# Side-chain changes in a minibinder for nitrogen regulatory protein P-II

Our target is nitrogen regulatory protein P-II.

Target sequence: MKEIKAFIHRNRISDVVHELKQSGYKYISVVDVLGLLKALSSQEQQYSVDLGTKVVSEVKLELVCDDHQLDDAIDIISRQGRTGQKTAGWIYVTEVEQAIKIDGG

Starting minibinder: QLLDVDVEDLNREEEIELLAEVADIVEDKFYAMLAERPSLTLVEWSVFFDRRDGEITAHLPVYDEDAEDEDEEDIELYIFPLKRR

In silico complex, binder last:
Amino acid sequence: MKEIKAFIHRNRISDVVHELKQSGYKYISVVDVLGLLKALSSQEQQYSVDLGTKVVSEVKLELVCDDHQLDDAIDIISRQGRTGQKTAGWIYVTEVEQAIKIDGG
Amino acid sequence: QLLDVDVEDLNREEEIELLAEVADIVEDKFYAMLAERPSLTLVEWSVFFDRRDGEITAHLPVYDEDAEDEDEEDIELYIFPLKRR
Repeated sequence: MKEIKAFIHRNRISDVVHELKQSGYKYISVVDVLGLLKALSSQEQQYSVDLGTKVVSEVKLELVCDDHQLDDAIDIISRQGRTGQKTAGWIYVTEVEQAIKIDGG
Repeated sequence: QLLDVDVEDLNREEEIELLAEVADIVEDKFYAMLAERPSLTLVEWSVFFDRRDGEITAHLPVYDEDAEDEDEEDIELYIFPLKRR
């Protein structure tokens, strides 16, 4: 099993979640996150103080899926998460060794 | 590295300051990598504070300008768990 963590722009989350649900992904979690976007381009900037720092508010999307569902989920998040900016977000995938459902009793 | 910070007590300004402190730590880590591999490049990167998980994550898309396959980026991911009271 895989866990997907995606950091995407807030204005894209509704479209991303909508297509994920339409495609059968059920266990989706969304959390607001506060962050800094840093620009450390070129070697000249590597020696400069505090250039290109911007406070950003994004969302963290999390879901767990089977290995065979992974590529489709990444495709949905990538396509629907686009903002037209150079970097619209990040998708991280980790292995889940065990997932155990807690029933409602 | 566990940070000794109570997540529930932070206001927005304190969160931004903590993110800036973590960003400085991460920049030092990148400069150490660059000293060993001077062809490494980092254009834009980010740090995010996740209150729910009690952690700060830093996302560094590092790539090597000398590598033959320049379209493959190695993502350096740093996780800084925050101490929970």

Nothing here has been measured in an assay: the structures and all effects on binding are a model's predictions.

## 1. E15N and L34E

We begin with E15N and L34E in the binder's first helix, and the mutant ranks lower than the start. Binder Glu15 originally rests against target Leu34, while the binder's own Leu34 has no stable contact. The mutant cannot be placed reliably, and we cannot tell which change is responsible. The start remains the current lead.

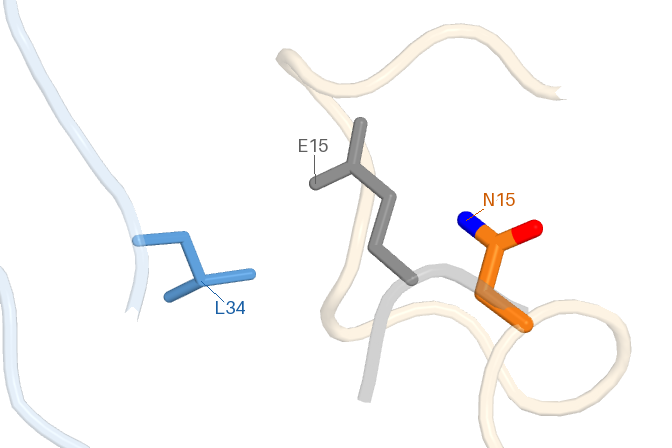
E15N overlaid on the earlier pose, with the old side chain gray, the new one orange and target Leu34 blue. Each close-up shows one of several predicted models, with close polar atoms joined by dashes; the text goes by what most predictions agree on, which may be fewer bonds.

## 2. H59F

With H59F, in the second strand, computed binding goes up. The histidine touches target Phe7 and Tyr92 and hydrogen-bonds to the latter. Phenylalanine gives up that bond but keeps both neighbors and adds target Trp90, suggesting that this aromatic patch prefers a nonpolar ring. We carry H59F forward.

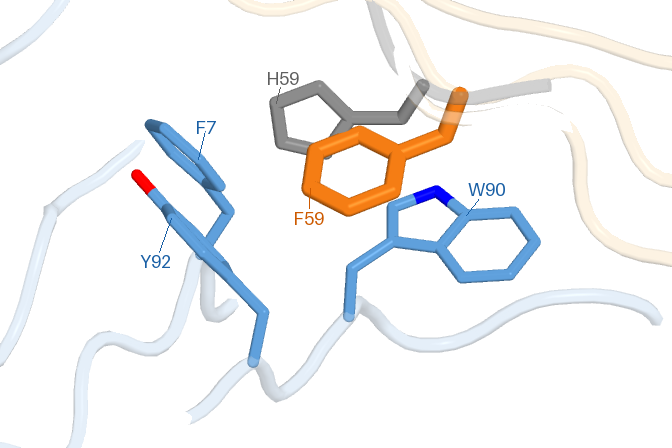
H59F among target Phe7, Trp90 and Tyr92.

## 3. T41R and F49Y

Together, T41R and F49Y rank higher than the current lead. The loop arginine lies against target Gln45, which threonine only grazed. In the first strand, binder Tyr49 preserves the backbone hydrogen bond to target Leu34, and neighboring Phe48 gains contact with target Val33 and Trp90. Neither change can take the credit alone, and both stay.

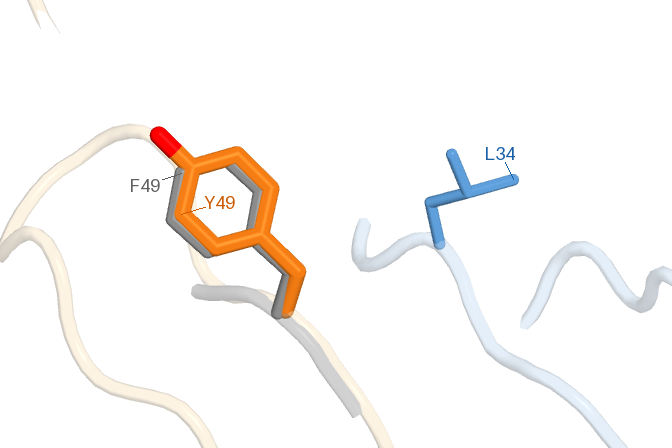
F49Y beside target Leu34.

## 4. S46T and F48P

The first-strand pair S46T and F48P is computed to be strongly unfavorable. In the current lead, Ser46 hydrogen-bonds to target Trp90, and Phe48 nestles among target Phe7, Val33, Gly35, Glu58 and Trp90. The mutant has no dependable placement. Proline removes both the aromatic ring and a backbone hydrogen-bond donor, plausibly disturbing the strand, though threonine may contribute.

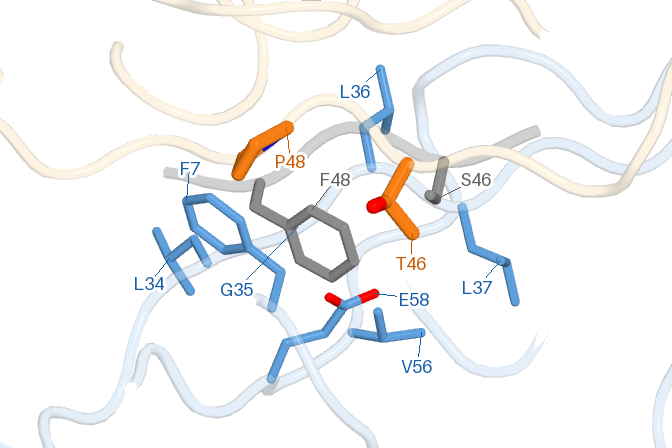
F48P and S46T with target Phe7, Leu34 through Leu37, Val56 and Glu58.

## 5. T57F

Computed binding goes down sharply with T57F. This second-strand threonine sits against target Phe7, and with phenylalanine the model finds no convincing complex. Perhaps there is too little room for a ring here.

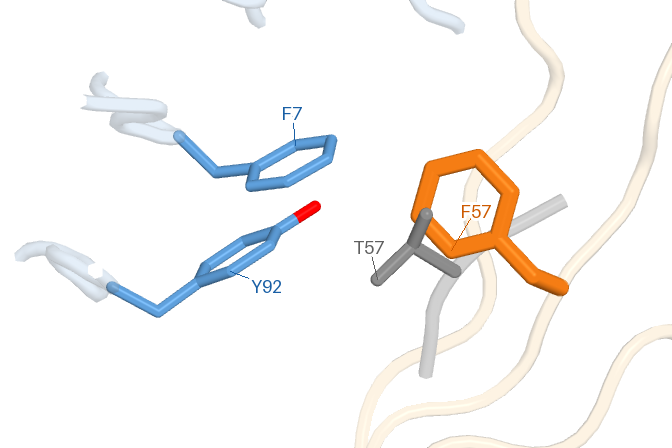
T57F near target Phe7 and Tyr92.

## 6. F48K and D53Y

Now we take F48K with D53Y, which ranks far lower. Binder Lys48 forms a salt bridge to target Glu58 and still touches Phe7, but loses the ring's other partners. In the loop, tyrosine replaces aspartate's salt bridge to target Lys60 with a glancing contact. The new charge pair apparently cannot repay those losses.

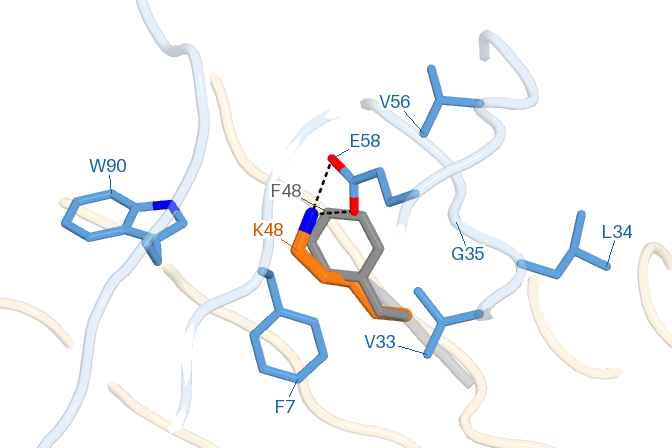
F48K with target residues including Phe7, Val33, Glu58 and Trp90.

## 7. F48A

On its own, F48A is computed to be highly unfavorable. A methyl group replaces the ring that spanned target Phe7, Val33 and Trp90, and the binder's placement becomes uncertain. Because this change stands alone, we can infer that binder Phe48 is an anchor.

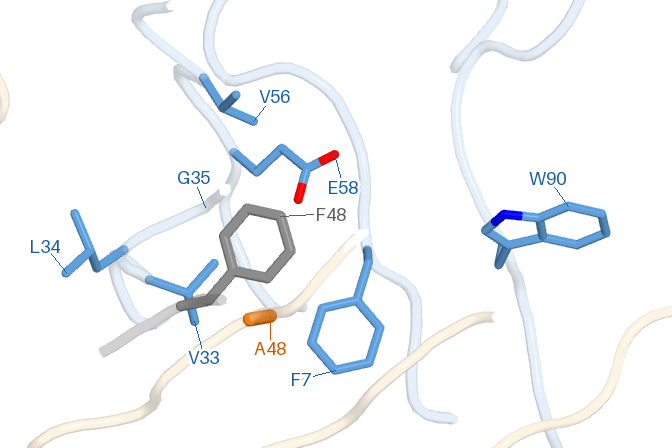
F48A facing the target surface around Phe7, Gly35 and Trp90.

## 8. V47A

One position earlier, V47A ranks far below the current lead. Valine meets target Leu36 through both side-chain packing and a backbone hydrogen bond; the mutant yields no trustworthy arrangement. Alanine could still make that bond, so the likelier costs are its smaller size and weaker preference for strands.

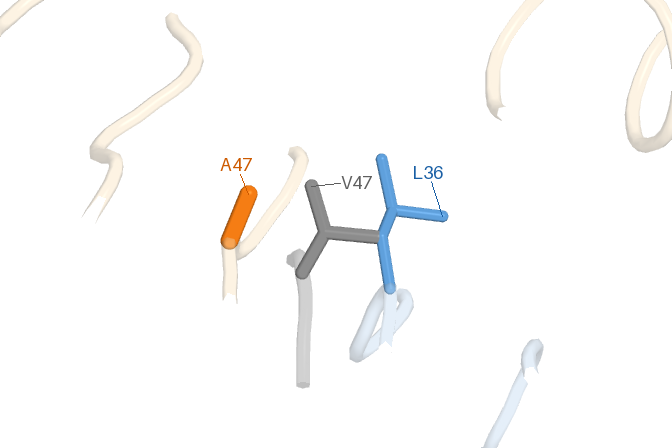
V47A opposite target Leu36.

## 9. L19H and D50N

When we combine L19H and D50N, computed binding goes down steeply. The helix leucine covers target Leu34, Gly35 and Leu36, while the strand aspartate forms a salt bridge with target Lys60. The mutant cannot be positioned with confidence. A polar ring on a greasy surface, the missing charge, or both could be responsible.

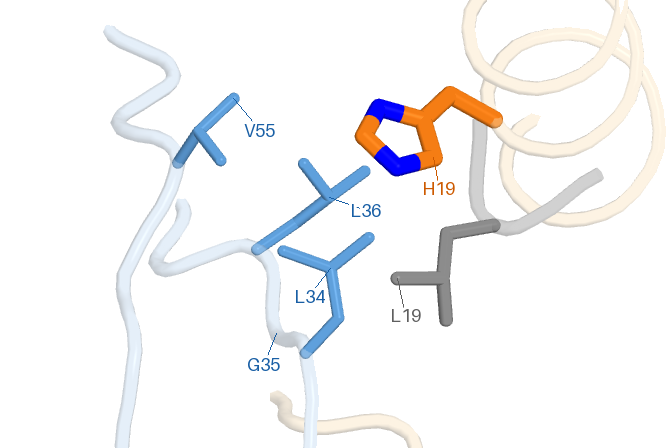
L19H overlaid on the earlier pose, with target Leu34, Gly35, Leu36 and Val55.

## 10. E44Y and F48I

The mutant carrying E44Y and F48I ranks lower. Binder position 44, in the first strand, trades target Leu37 for Ala39 and Lys86. Binder Ile48 retains target Phe7 and Val33 but misses Gly35, Glu58 and Trp90. Hydrophobicity alone may not replace a broad ring, although the paired change clouds that reading.

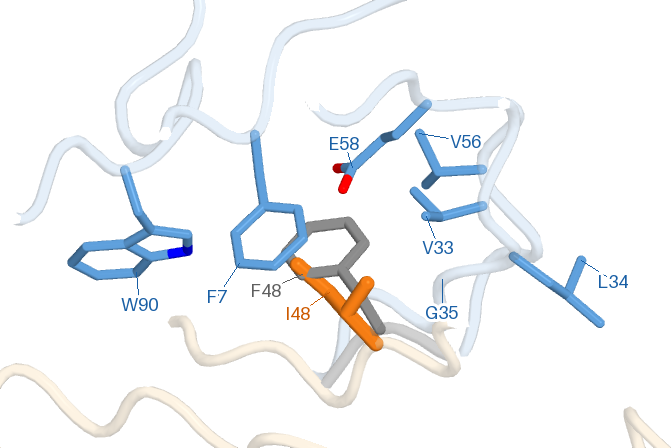
F48I amid target residues including Phe7, Val33, Glu58 and Trp90.

## 11. W45I

Next is W45I, also in the first strand, and computed binding goes up substantially. Isoleucine keeps the backbone hydrogen bond to target Lys38 but drops tryptophan's packing against it. Binder Asp24 now forms a salt bridge with that lysine, while binder Glu27 and Ser46 gain packing against target Leu40 and Trp90, respectively. Removing bulk may let the helix settle closer, and isoleucine generally suits strands. This becomes the current lead.

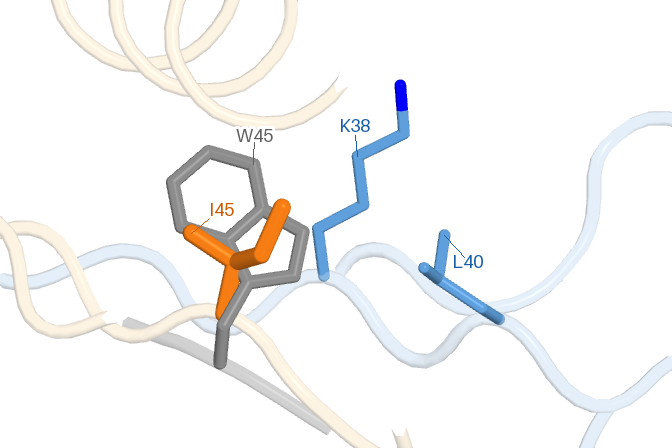
W45I alongside target Lys38 and Leu40.

## 12. T57F

T57F returns, now with Ile45 present, and ranks lower. Both old and new side chains touch target Phe7 and Tyr92, but binder Phe59 loses Tyr92, and binder Val43 loses its backbone bond to target Leu40. Despite added contacts with target Gln45 elsewhere, the ring seems to crowd the existing fit.

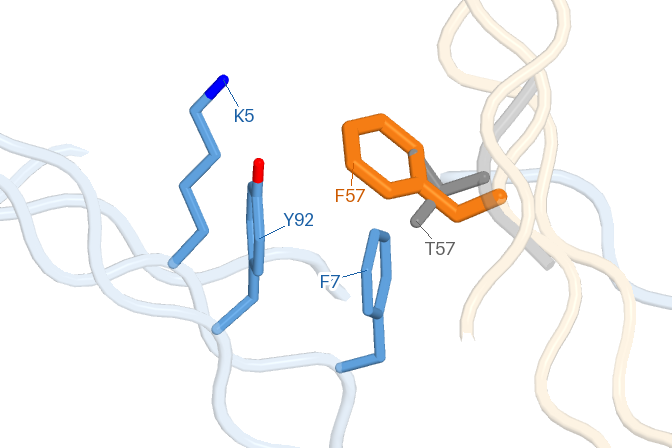
T57F against target Lys5, Phe7 and Tyr92.

## 13. A23E

In the helix, A23E is computed to be unfavorable. Glutamate keeps alanine's contact with target Lys38 and also reaches Leu36, yet the salt bridge from binder Asp24 to Lys38 disappears. A small residue may leave that neighboring pair more room.

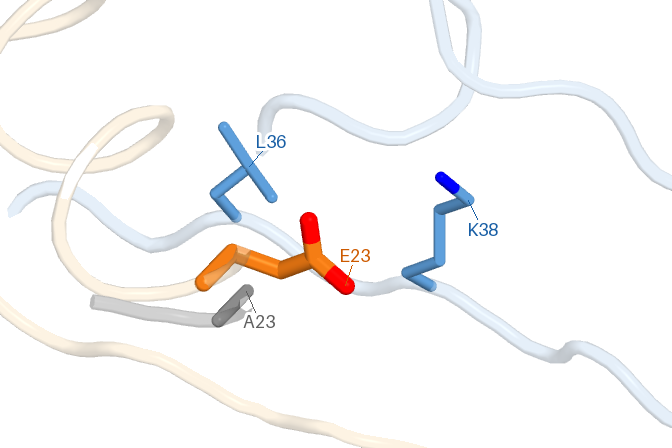
A23E next to target Leu36 and Lys38.

## 14. E27F and E44W

Pairing E27F with E44W gives a mutant that ranks much lower. Binder Phe27 still touches target Leu40 but cannot keep the salt bridge to Lys38. Binder position 44 leaves target Leu37 and Ala39 for Lys86 and Thr87. Either the lost charge or the redirected packing could matter.

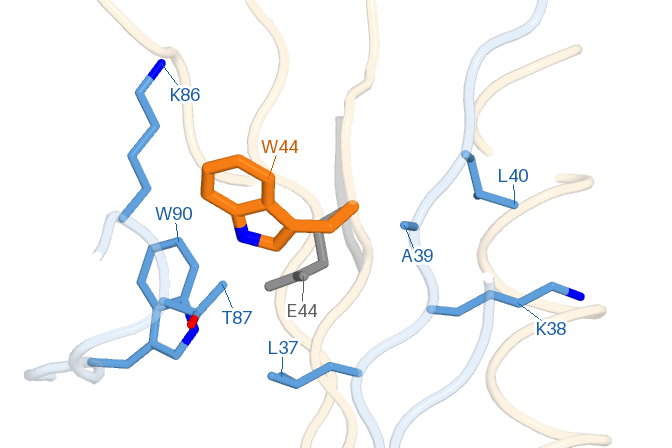
E44W with target Leu37 through Leu40, Lys86, Thr87 and Trp90.

## 15. R52I

The loop change R52I sends computed binding down markedly. Arginine hydrogen-bonds to target Ser29, leans on Val31 and forms a salt bridge with Glu62. Isoleucine keeps only the Val31 contact, which suggests that arginine's charged tip does important work.

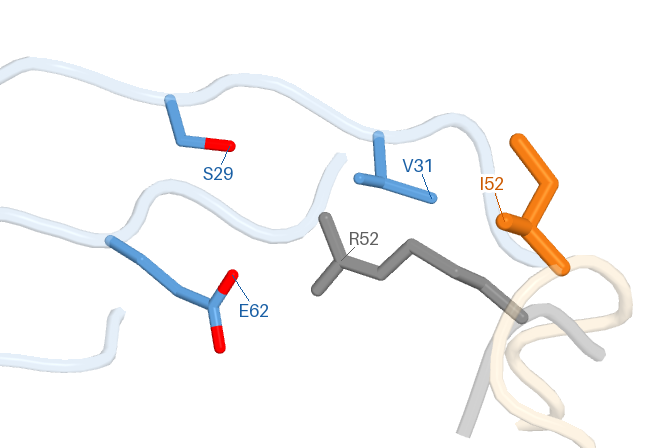
R52I facing target Ser29, Val31 and Glu62.

## 16. E15S and E44D

E15S with E44D is computed to be unfavorable. Binder position 15 only brushes target Leu34 either way. The shorter Asp44 keeps target Leu37 and gains a hydrogen bond to Thr87, but loses Ala39, and the backbone bond to target Leu40 also goes. Reach may matter, though the two changes are not separated.

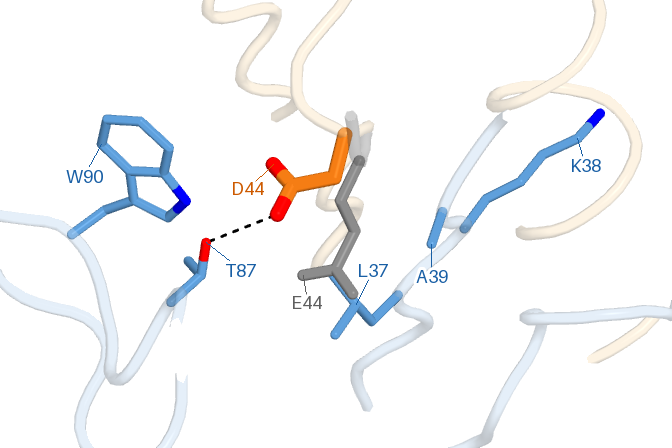
E44D near target Leu37, Lys38, Ala39, Thr87 and Trp90.

## 17. A20F and Y49E

With A20F and Y49E, the mutant ranks far lower. Where alanine scarcely reached target Leu36, binder Phe20 presses on it and on target Thr53. Binder Glu49 retains the backbone bond to target Leu34, but hydrogen bonds to target Leu40 and Trp90 vanish elsewhere. Added helix bulk or a poorer strand residue might shift the fit.

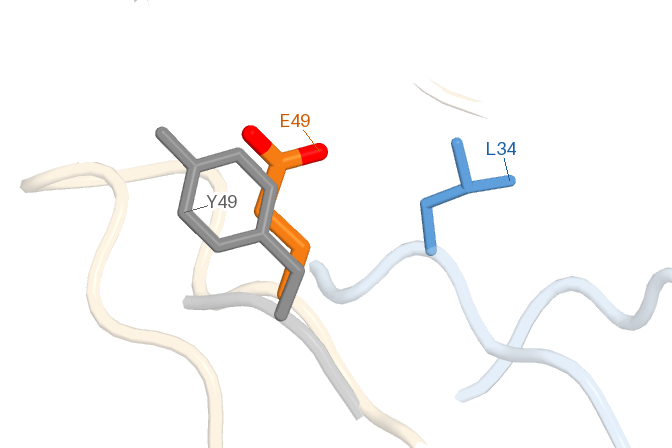
Y49E across from target Leu34.

## 18. S46N

Computed binding goes down with S46N. Asparagine preserves serine's packing and hydrogen bond with target Trp90 and even adds Leu37. The contacts do not explain this result.

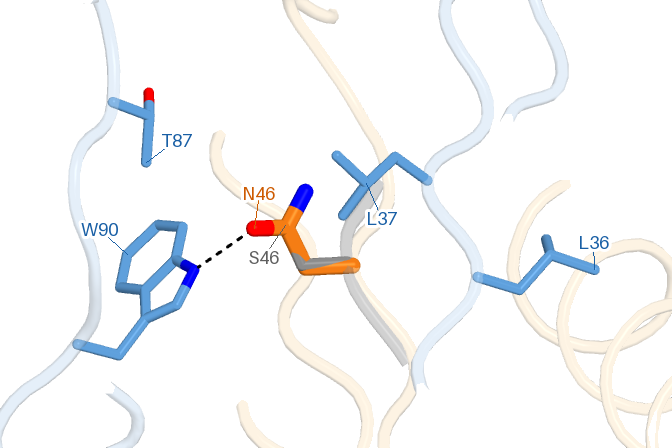
S46N among target Leu36, Leu37, Thr87 and Trp90.

## What this target wants from a binder

Our best design is mutant 11, which carries T41R, W45I, F49Y and H59F. It ranks far higher than the start, and its interface is predicted with confidence.

Final sequence: QLLDVDVEDLNREEEIELLAEVADIVEDKFYAMLAERPSLRLVEISVFYDRRDGEITAFLPVYDEDAEDEDEEDIELYIFPLKRR

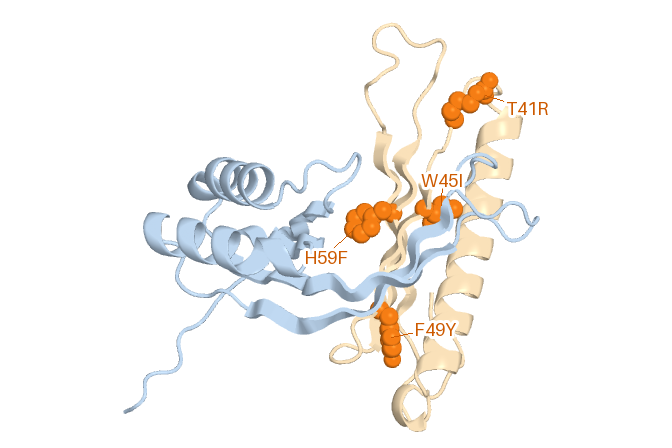
The final complex, with the target pale blue, the binder pale orange and side chains that differ from the start as orange spheres.

The predictions favor a binder whose backbone, at positions 43, 45, 47 and 49, pairs with target Leu40, Lys38, Leu36 and Leu34. Along that stretch, they prefer isoleucine to tryptophan at 45 and valine to alanine at 47. The target's aromatic patch of Phe7, Trp90 and Tyr92 is best served by phenylalanines at binder positions 48 and 59, with small Ser46 and Thr57 nearby.

Around this core, the favored designs match charges: binder Arg52 with target Glu62, binder Asp50 and Asp53 with target Lys60, and binder Asp24 and Glu27 with target Lys38. Of these, only Arg52 is changed in isolation. Support for keeping the binder's nonpolar Leu19 and long, acidic Glu44 comes from paired changes and remains tentative.

Finally, the predictions argue against removing the binder's ring at 48 or its charge at 52, and against enlarging positions 23, 46 or 57, even when the larger side chain offers an extra contact.